The binder covered a mostly helical surface of the HigA family addiction module antidote protein from an unclassified Methylobacterium, where aromatic and aliphatic side chains lie between charged residues and stretches of loop.

Target sequence: MSGDPLLSGLAPMHPGEWLREMILPAIGLAKAEIARRLGVSRQTLYDLIAERQPVTPAMALRLGKLFGNEAEFWLDLQQAYDLRLLEAQMAEELAGIVTLKAA

Starting design, a three-helix minibinder of 68 residues: MTIIEIIIEQLSKLSLKKLKRVKEYLAYLLSRRKRRGGKSASSFEFFRRIKEEVDRIIEEIERKNKRQ

The predicted pose of the binder on its target:
Amino acid sequence: MSGDPLLSGLAPMHPGEWLREMILPAIGLAKAEIARRLGVSRQTLYDLIAERQPVTPAMALRLGKLFGNEAEFWLDLQQAYDLRLLEAQMAEELAGIVTLKAA
Amino acid sequence: MTIIEIIIEQLSKLSLKKLKRVKEYLAYLLSRRKRRGGKSASSFEFFRRIKEEVDRIIEEIERKNKRQ
């Protein structure tokens, strides 16, 4: 029986957690200055790092430009978070959907 | 300093519990990315490098704990 990583029970990591815990502490700029450089309100940034809102495609583009990485980094984090969370929440509903067979 | 270097440096400051969360989350994320064929986006390699470092740090912490 192969180990099932989805059965670990560990909570998925929101992109805001990545920012809050692993990126912003090393940058040395106040969160207000980060928001200004991103071109967003301070509240928008605060909501993201508090995990109250997702990384949208627009925000992923801003973050990618600011930090010099691809927007896909941020979108991949958000997508994996959403899918892992929803797979757990929707397990019974999904079990009731029968995969179509190609004719 | 690039963002990946920043992240890797910050990994050494995380608790073992948080490191294991990062490891599991990246394993999940990478498993989904592999299904898109052989095209390697830079973000895929980004996550792979981070996971390799997380694995190394966890192994080092656990080895050190055994010596004590």

All structures and binding outcomes here were predicted, and experiments might show otherwise. Each mutant was made from, and compared with, the incumbent, meaning the best design so far. Mutations always refer to the binder.

## Mutant 1: F46Y

The binder's Phe46, in helix 3, rested on target Phe73. With F46Y, predicted binding stayed about the same, and the incumbent remained. Tyrosine kept that contact, its hydroxyl apparently adding little.

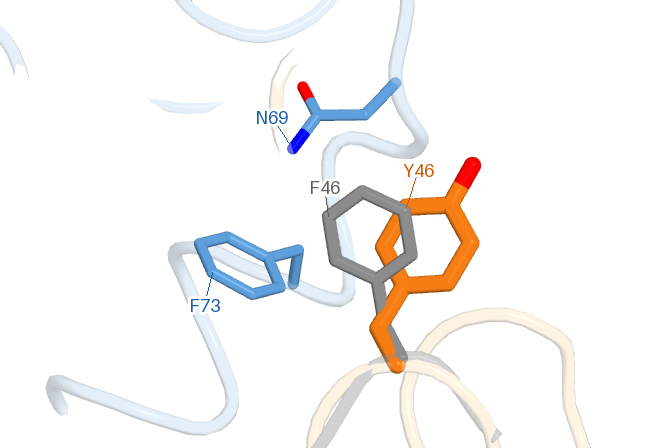
F46Y beside target Asn69 and Phe73, with the old side chain gray, the new one orange and target residues blue. Dashes in these pictures mark polar contacts in a single prediction; the text counts only contacts that most of the models share.

## Mutant 2: L26P/L29N/S42R/F47L

Binder Leu26 and Leu29, in helix 2, together covered target Trp18, Leu77 and Ala80. In helix 3, Ser42 hydrogen-bonded to target Glu70, and Phe47 lay against target Phe73, Asp76 and Leu77. Predicted binding was lower, and the mutant was dropped. All four positions lost most or all contact. Lost hydrophobic packing and a proline within a helix were plausible causes.

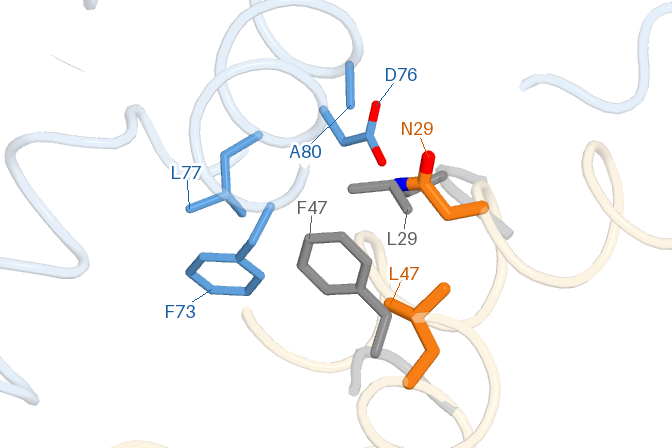
L29N and F47L near target Phe73, Asp76, Leu77 and Ala80.

## Mutant 3: R21K

Binder Arg21, in helix 2, touched the target's Leu10 and Met13, hydrogen-bonded to its Ala11 and Pro12 backbone, and formed a salt bridge with its Glu17. The mutant's modelled binding was judged equivalent, so arginine stayed. Lysine lost the backbone bonds but kept the salt bridge and Met13 contact, which may have sufficed.

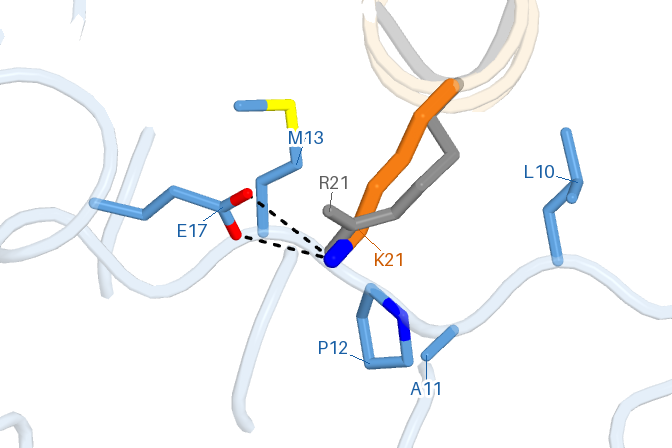
R21K beside target Leu10, Ala11, Pro12, Met13 and Glu17.

## Mutant 4: F46Q

Glutamine replaced the binder's Phe46, which lay on target Phe73. The computed outcome was positive for binding, and this mutant became the incumbent. Gln46 kept the contact, while binder Ile4 and Ile50 also reached Phe73 and binder Ile7 reached target Trp18. Removing the ring may have let these neighbours settle closer.

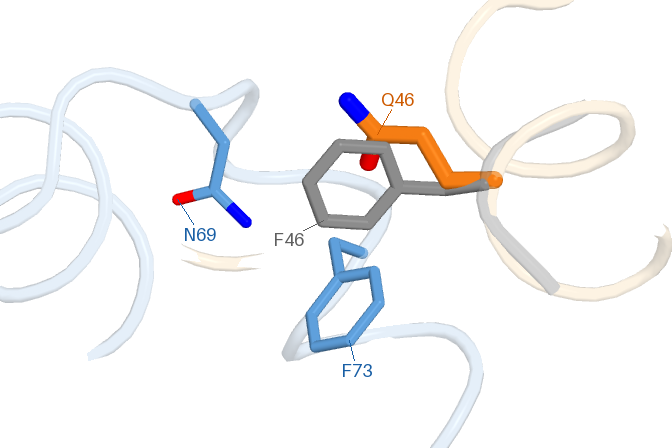
F46Q beside target Asn69 and Phe73.

## Mutant 5: R21G/L26V/S43T/F47H

Binder Arg21 held the target's Ala11 to Met13 loop and Glu17, while binder Leu26 touched target Trp18. Binder Ser43 and Phe47 both met target Phe73 and Asp76. The mutant was predicted to bind far less avidly and was discarded. Gly21 made no lasting contact, Val26 only grazed Trp18, and His47 lost target Leu77. These losses probably outweighed new hydrogen bonds from Thr43 and His47.

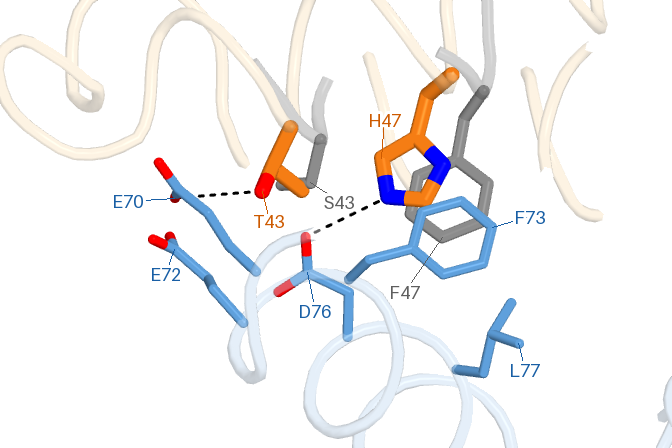
S43T and F47H near target Glu70, Glu72, Phe73, Asp76 and Leu77.

## Mutant 6: I3W/R21V/V22R/Y28V

Besides Arg21, this changed binder Ile3 (on target Ile23, Phe67 and Asn69), Val22 (on target Met13, Trp18 and Met22) and Tyr28 (on target Ala80, Arg84 and Glu87). Predicted binding fell, and the incumbent stayed. Arg22 took over the salt bridge to target Glu17, but apparently could not offset Val21 losing the backbone bonds, Trp3 leaving Ile23 and Phe67, and Val28 losing nearly all contact.

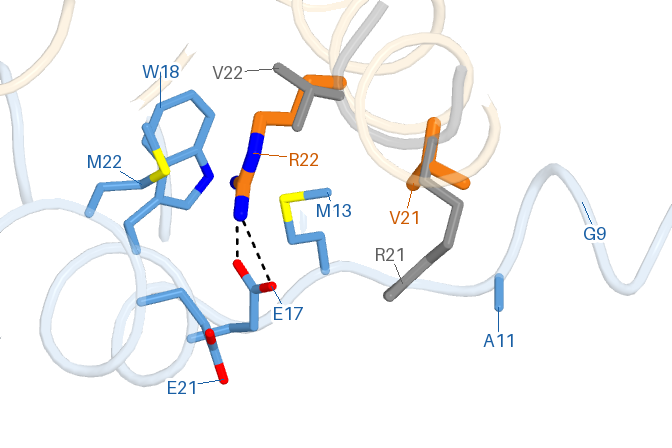
V22R and R21V near target Met13, Glu17, Trp18 and Met22.

## Mutant 7: I3V/I6Q/Y25E/S43T

In binder helix 1, Ile3 touched target Ile23, Phe67 and Asn69, while Ile6 only skimmed the surface. Binder Tyr25 spanned target Pro12, Met13, Trp18, Leu77, Ala80 and Tyr81, and binder Ser43 hydrogen-bonded to target Asp76. Modelled binding was judged better, and all four mutations entered the incumbent.

Val3 added target Trp74, Gln6 met target Ala26, and Thr43 hydrogen-bonded to target Glu70 instead. Glu25 gave up Leu77, Ala80 and Tyr81, but kept a backbone hydrogen bond to Met13 and formed a salt bridge with target Arg84. Charge pairing and a closer fit of helix 1 may have helped, though no mutation was tested alone.

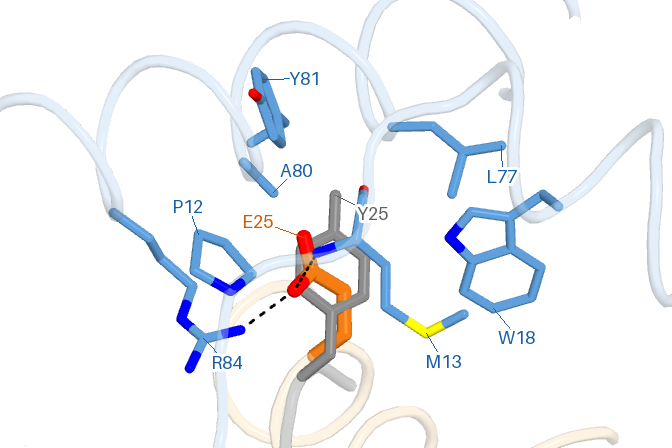
Y25E among target Pro12, Met13, Trp18, Leu77, Ala80, Tyr81 and Arg84.

## Mutant 8: Q6W/R21W/E24L/T43W

Binder Gln6 touched target Ala26, while binder Arg21, Glu24 and Thr43 paired with target Glu17, Arg84 and Glu70, respectively. The computed outcome was strongly negative for binding, and nothing was kept. The tryptophans found contacts of their own, but all three polar pairings vanished, suggesting that added bulk could not replace them.

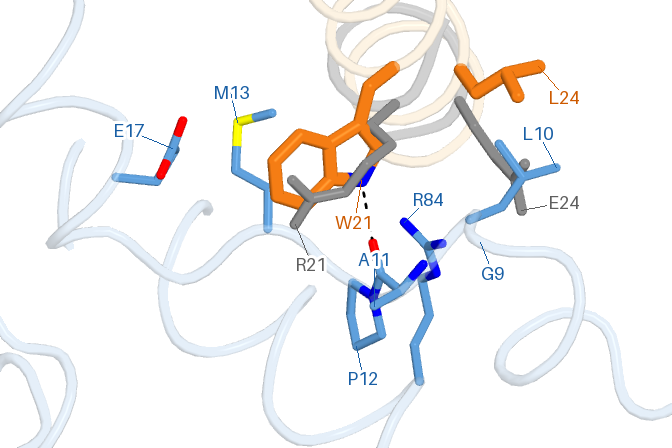
R21W and E24L near target Leu10, Ala11, Met13, Glu17 and Arg84.

## Mutant 9: Q46Y

Binder Gln46 by now hydrogen-bonded to target Asn69 as well as touching Phe73. With Q46Y, the binder was expected to bind far less avidly, so glutamine stayed. Tyrosine touched both residues without the hydrogen bond, and binder Val3 and Ile4 lost target Trp74 and Phe73, respectively. A ring here again seemed to hinder helix 1.

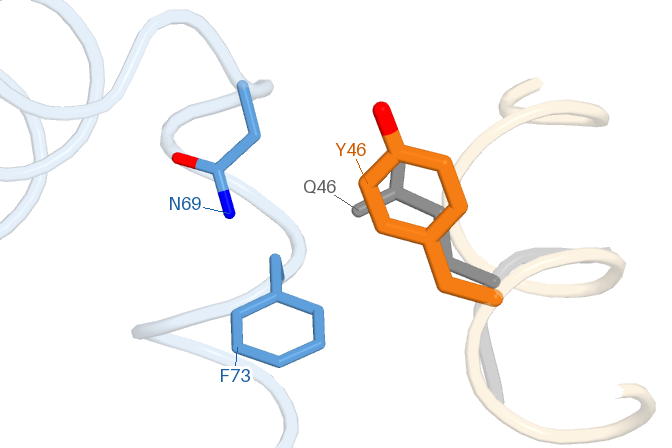
Q46Y beside target Asn69 and Phe73.

## Mutant 10: I7A/E24D/E25Q/T43E

Binder Ile7 sat on target Trp18, Met22 and Ile23, both binder glutamates paired with target Arg84, and Thr43 bonded to target Glu70. Predicted binding was lower, and the mutant was set aside. Asp24 kept its salt bridge, but Gln25 could only hydrogen-bond, Ala7 scarcely reached the target, and Glu43 approached target Asp76. Weaker packing and repulsion between like charges could both have contributed.

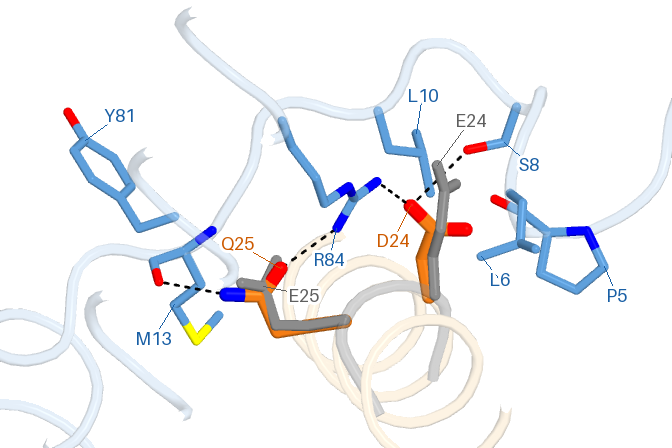
E25Q and E24D near target Ser8, Leu10, Met13 and Arg84.

## Mutant 11: K18M/R33A/K39G/F47Y

Binder Lys18 formed salt bridges with target Glu17 and Glu21, as binder Arg33 did with target Asp76. Binder Lys39 touched target Glu70, and Phe47 covered target Phe73, Asp76 and Leu77. Modelled binding was judged equivalent, leaving the incumbent in place. Tyr47 preserved the ring's contacts and hydrogen-bonded to the Phe73 backbone. The salt bridges disappeared, so they were perhaps dispensable or offset by gains elsewhere.

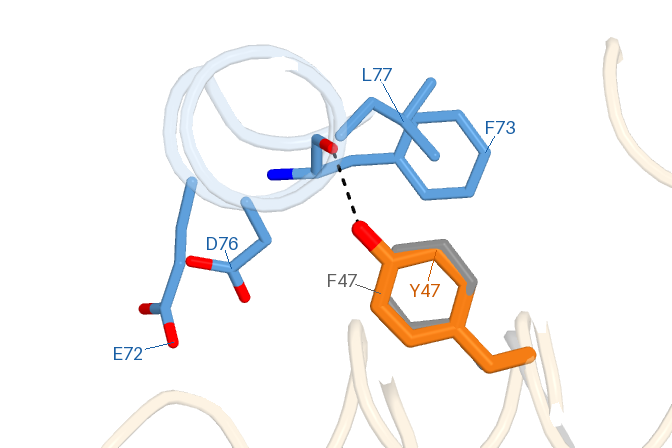
F47Y beside target Glu72, Phe73, Asp76 and Leu77.

## Mutant 12: R21Y

Binder Arg21 linked the target's Ala11 and Pro12 backbone with its Glu17. The computed outcome was negative for binding, and arginine was retained. Tyrosine kept the Ala11 bond but lost Pro12 and the salt bridge. Since lysine had been tolerated, positive charge probably mattered here.

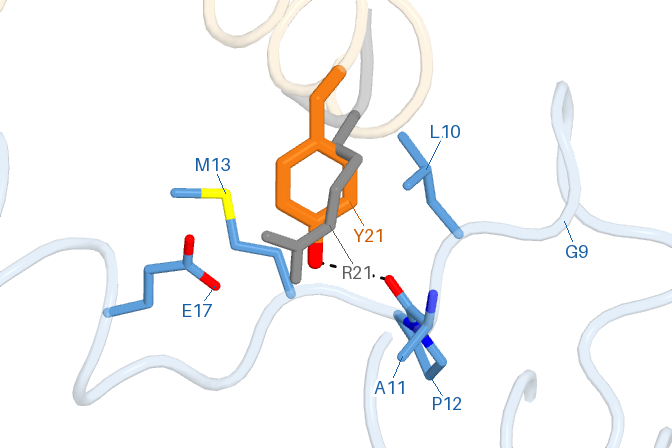
R21Y beside target Leu10, Ala11, Pro12, Met13 and Glu17.

## Mutant 13: L29W

Binder Leu29 nestled against target Asp76, Leu77 and Ala80. With L29W, the binder was predicted to bind less avidly, so leucine stayed. Tryptophan hydrogen-bonded to Asp76 but left the two nonpolar residues, perhaps being too large for that spot.

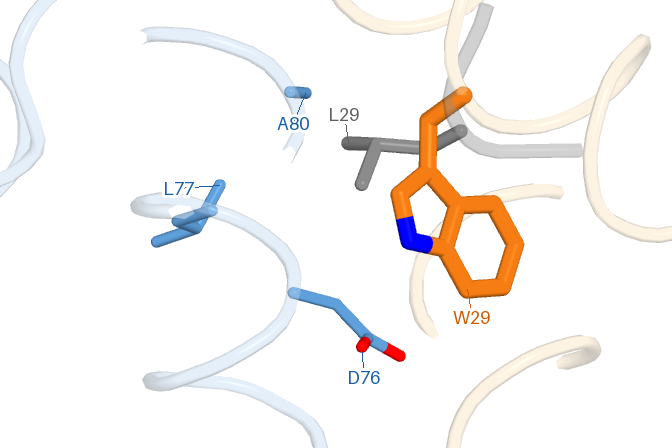
L29W beside target Asp76, Leu77 and Ala80.

## Mutant 14: F47L

Binder Phe47 stretched across target Phe73, Asp76 and Leu77. For F47L, predicted binding was much lower, and the incumbent stood. Leucine reached only Phe73, and binder Arg21 and Glu24 lost contacts too. Hydrophobicity alone seemed insufficient without the ring's breadth.

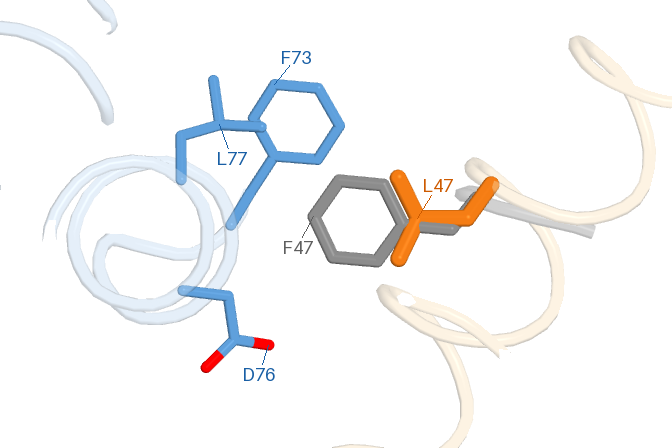
F47L beside target Phe73, Asp76 and Leu77.

## Mutant 15: E24D/E25Y/K39G/Q46Y

Binder Glu24 and Glu25 paired with target Arg84, Lys39 touched target Glu70, and Gln46 bonded to target Asn69. Modelled binding was judged far worse, and the mutant was dropped. Tyr25 regained broad packing at the cost of a salt bridge, the Asn69 bond disappeared, and helix 1 lost contacts. Q46Y had caused a large predicted loss alone and may explain much of this one.

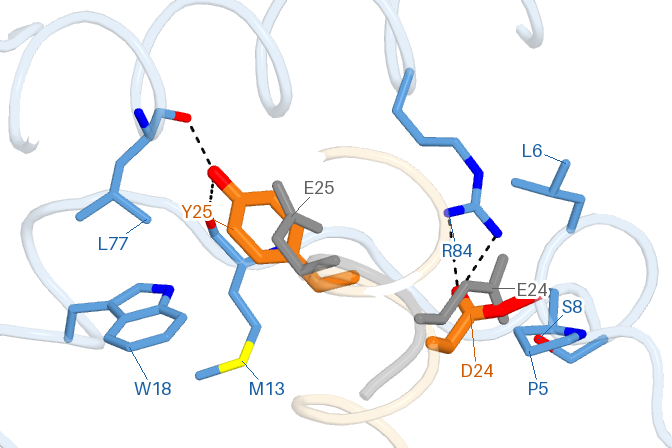
E25Y and E24D near target Met13, Trp18, Leu77 and Arg84.

## Mutant 16: V3L/Q6E/I7K/K39P

Binder Val3, Gln6 and Ile7 covered a patch including target Trp18, Met22, Ile23, Ala26 and Trp74, while binder Lys39 touched target Glu70. The computed outcome was strongly negative for binding, and nothing carried forward. The binder shifted: Leu3 met target Ile27 and Phe67, Lys7 touched only Ala26, and Glu6 and Pro39 made no stable contact. Placing a charge against nonpolar residues may have displaced helix 1.

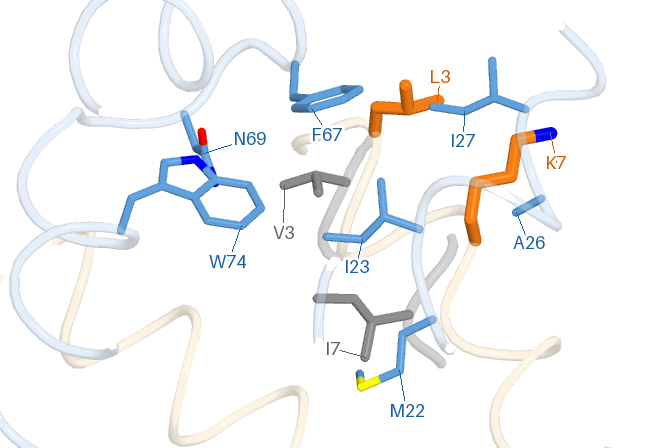
V3L and I7K near target Met22, Ile23, Ala26, Ile27, Phe67 and Trp74.

## Mutant 17: K17R

Binder Lys17, in helix 2, had no persistent target contact. With K17R, the binder was expected to bind much as before, and lysine stayed. Arginine found no partner either, as might be expected outside the interface.

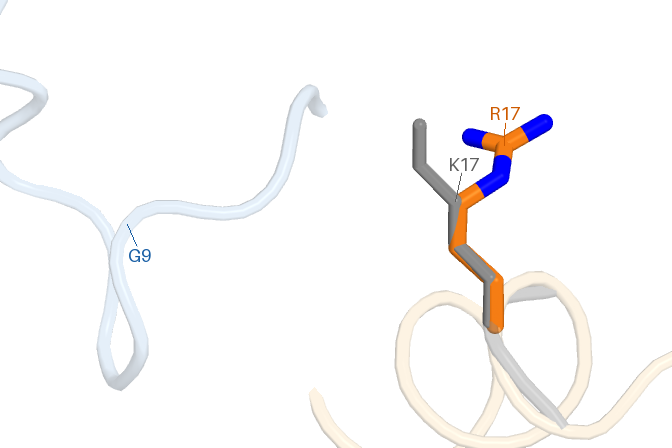
K17R near target Gly9.

## Mutant 18: Q6R/E24D/L29I/S42A

Binder Gln6 touched target Ala26, Glu24 paired with target Arg84, Leu29 covered target Asp76, Leu77 and Ala80, and binder Ser42 brushed target Glu70. Predicted binding held steady, and the incumbent remained. Arg6 added target Ile27 and a backbone bond to Ala26, and Ile29 matched leucine's contacts, while Asp24 lost the salt bridge and Ala42 had no partner. Gains and losses may have cancelled.

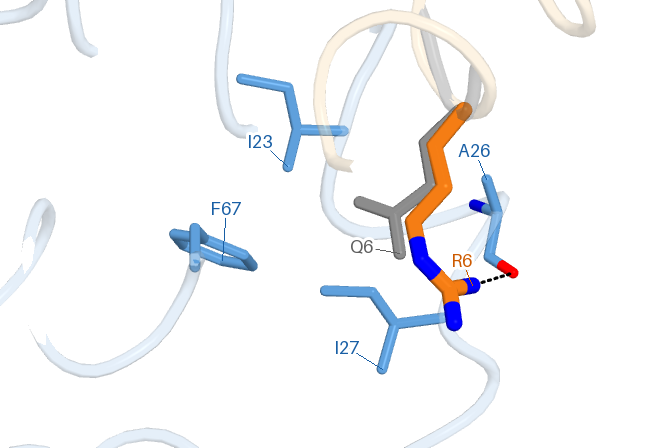
Q6R beside target Ile23, Ala26, Ile27 and Phe67.

## The final design and what the predictions favored

Mutant 7 was the best overall, carrying I3V/I6Q/Y25E/S43T/F46Q. It was predicted to bind better than the starting design, with a confidently modelled interface.

Final sequence: MTVIEQIIEQLSKLSLKKLKRVKEELAYLLSRRKRRGGKSASTFEQFRRIKEEVDRIIEEIERKNKRQ

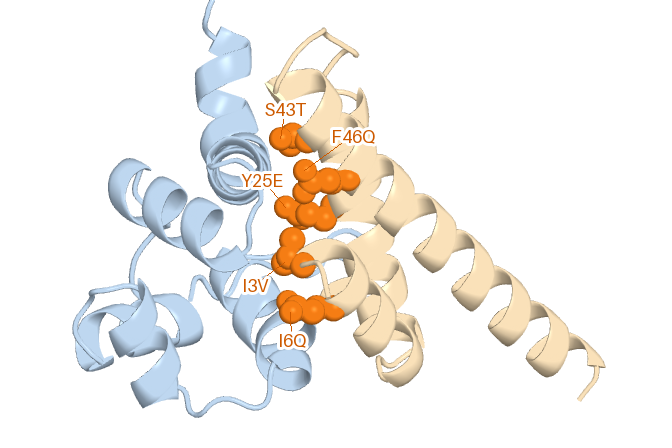
The final complex, with the target pale blue, the binder pale orange and side chains that differ from the start as orange spheres.

The predictions favored a nonpolar centre with matched polar partners around it. In binder helix 1, that meant branched aliphatic side chains at positions 3 and 7, around target Ile23. In helix 2, it meant a positive charge at 21 for target Glu17, and leucine or isoleucine at 29 for target Leu77 and Ala80. Glutamates at 24 and 25 complemented target Arg84, although they, like positions 3 and 7, were varied only in combinations. Helix 3 did best with phenylalanine, or possibly tyrosine, at 47 across target Phe73, Asp76 and Leu77, and with glutamine at 46 beside target Asn69.

Single mutations argued against an aromatic ring at binder position 46, leucine at 47, tryptophan at 29 and tyrosine at 21. Less certainly, the predictions also disfavored proline within helix 2, alanine or lysine at 7, and an acidic residue at 43 next to target Asp76.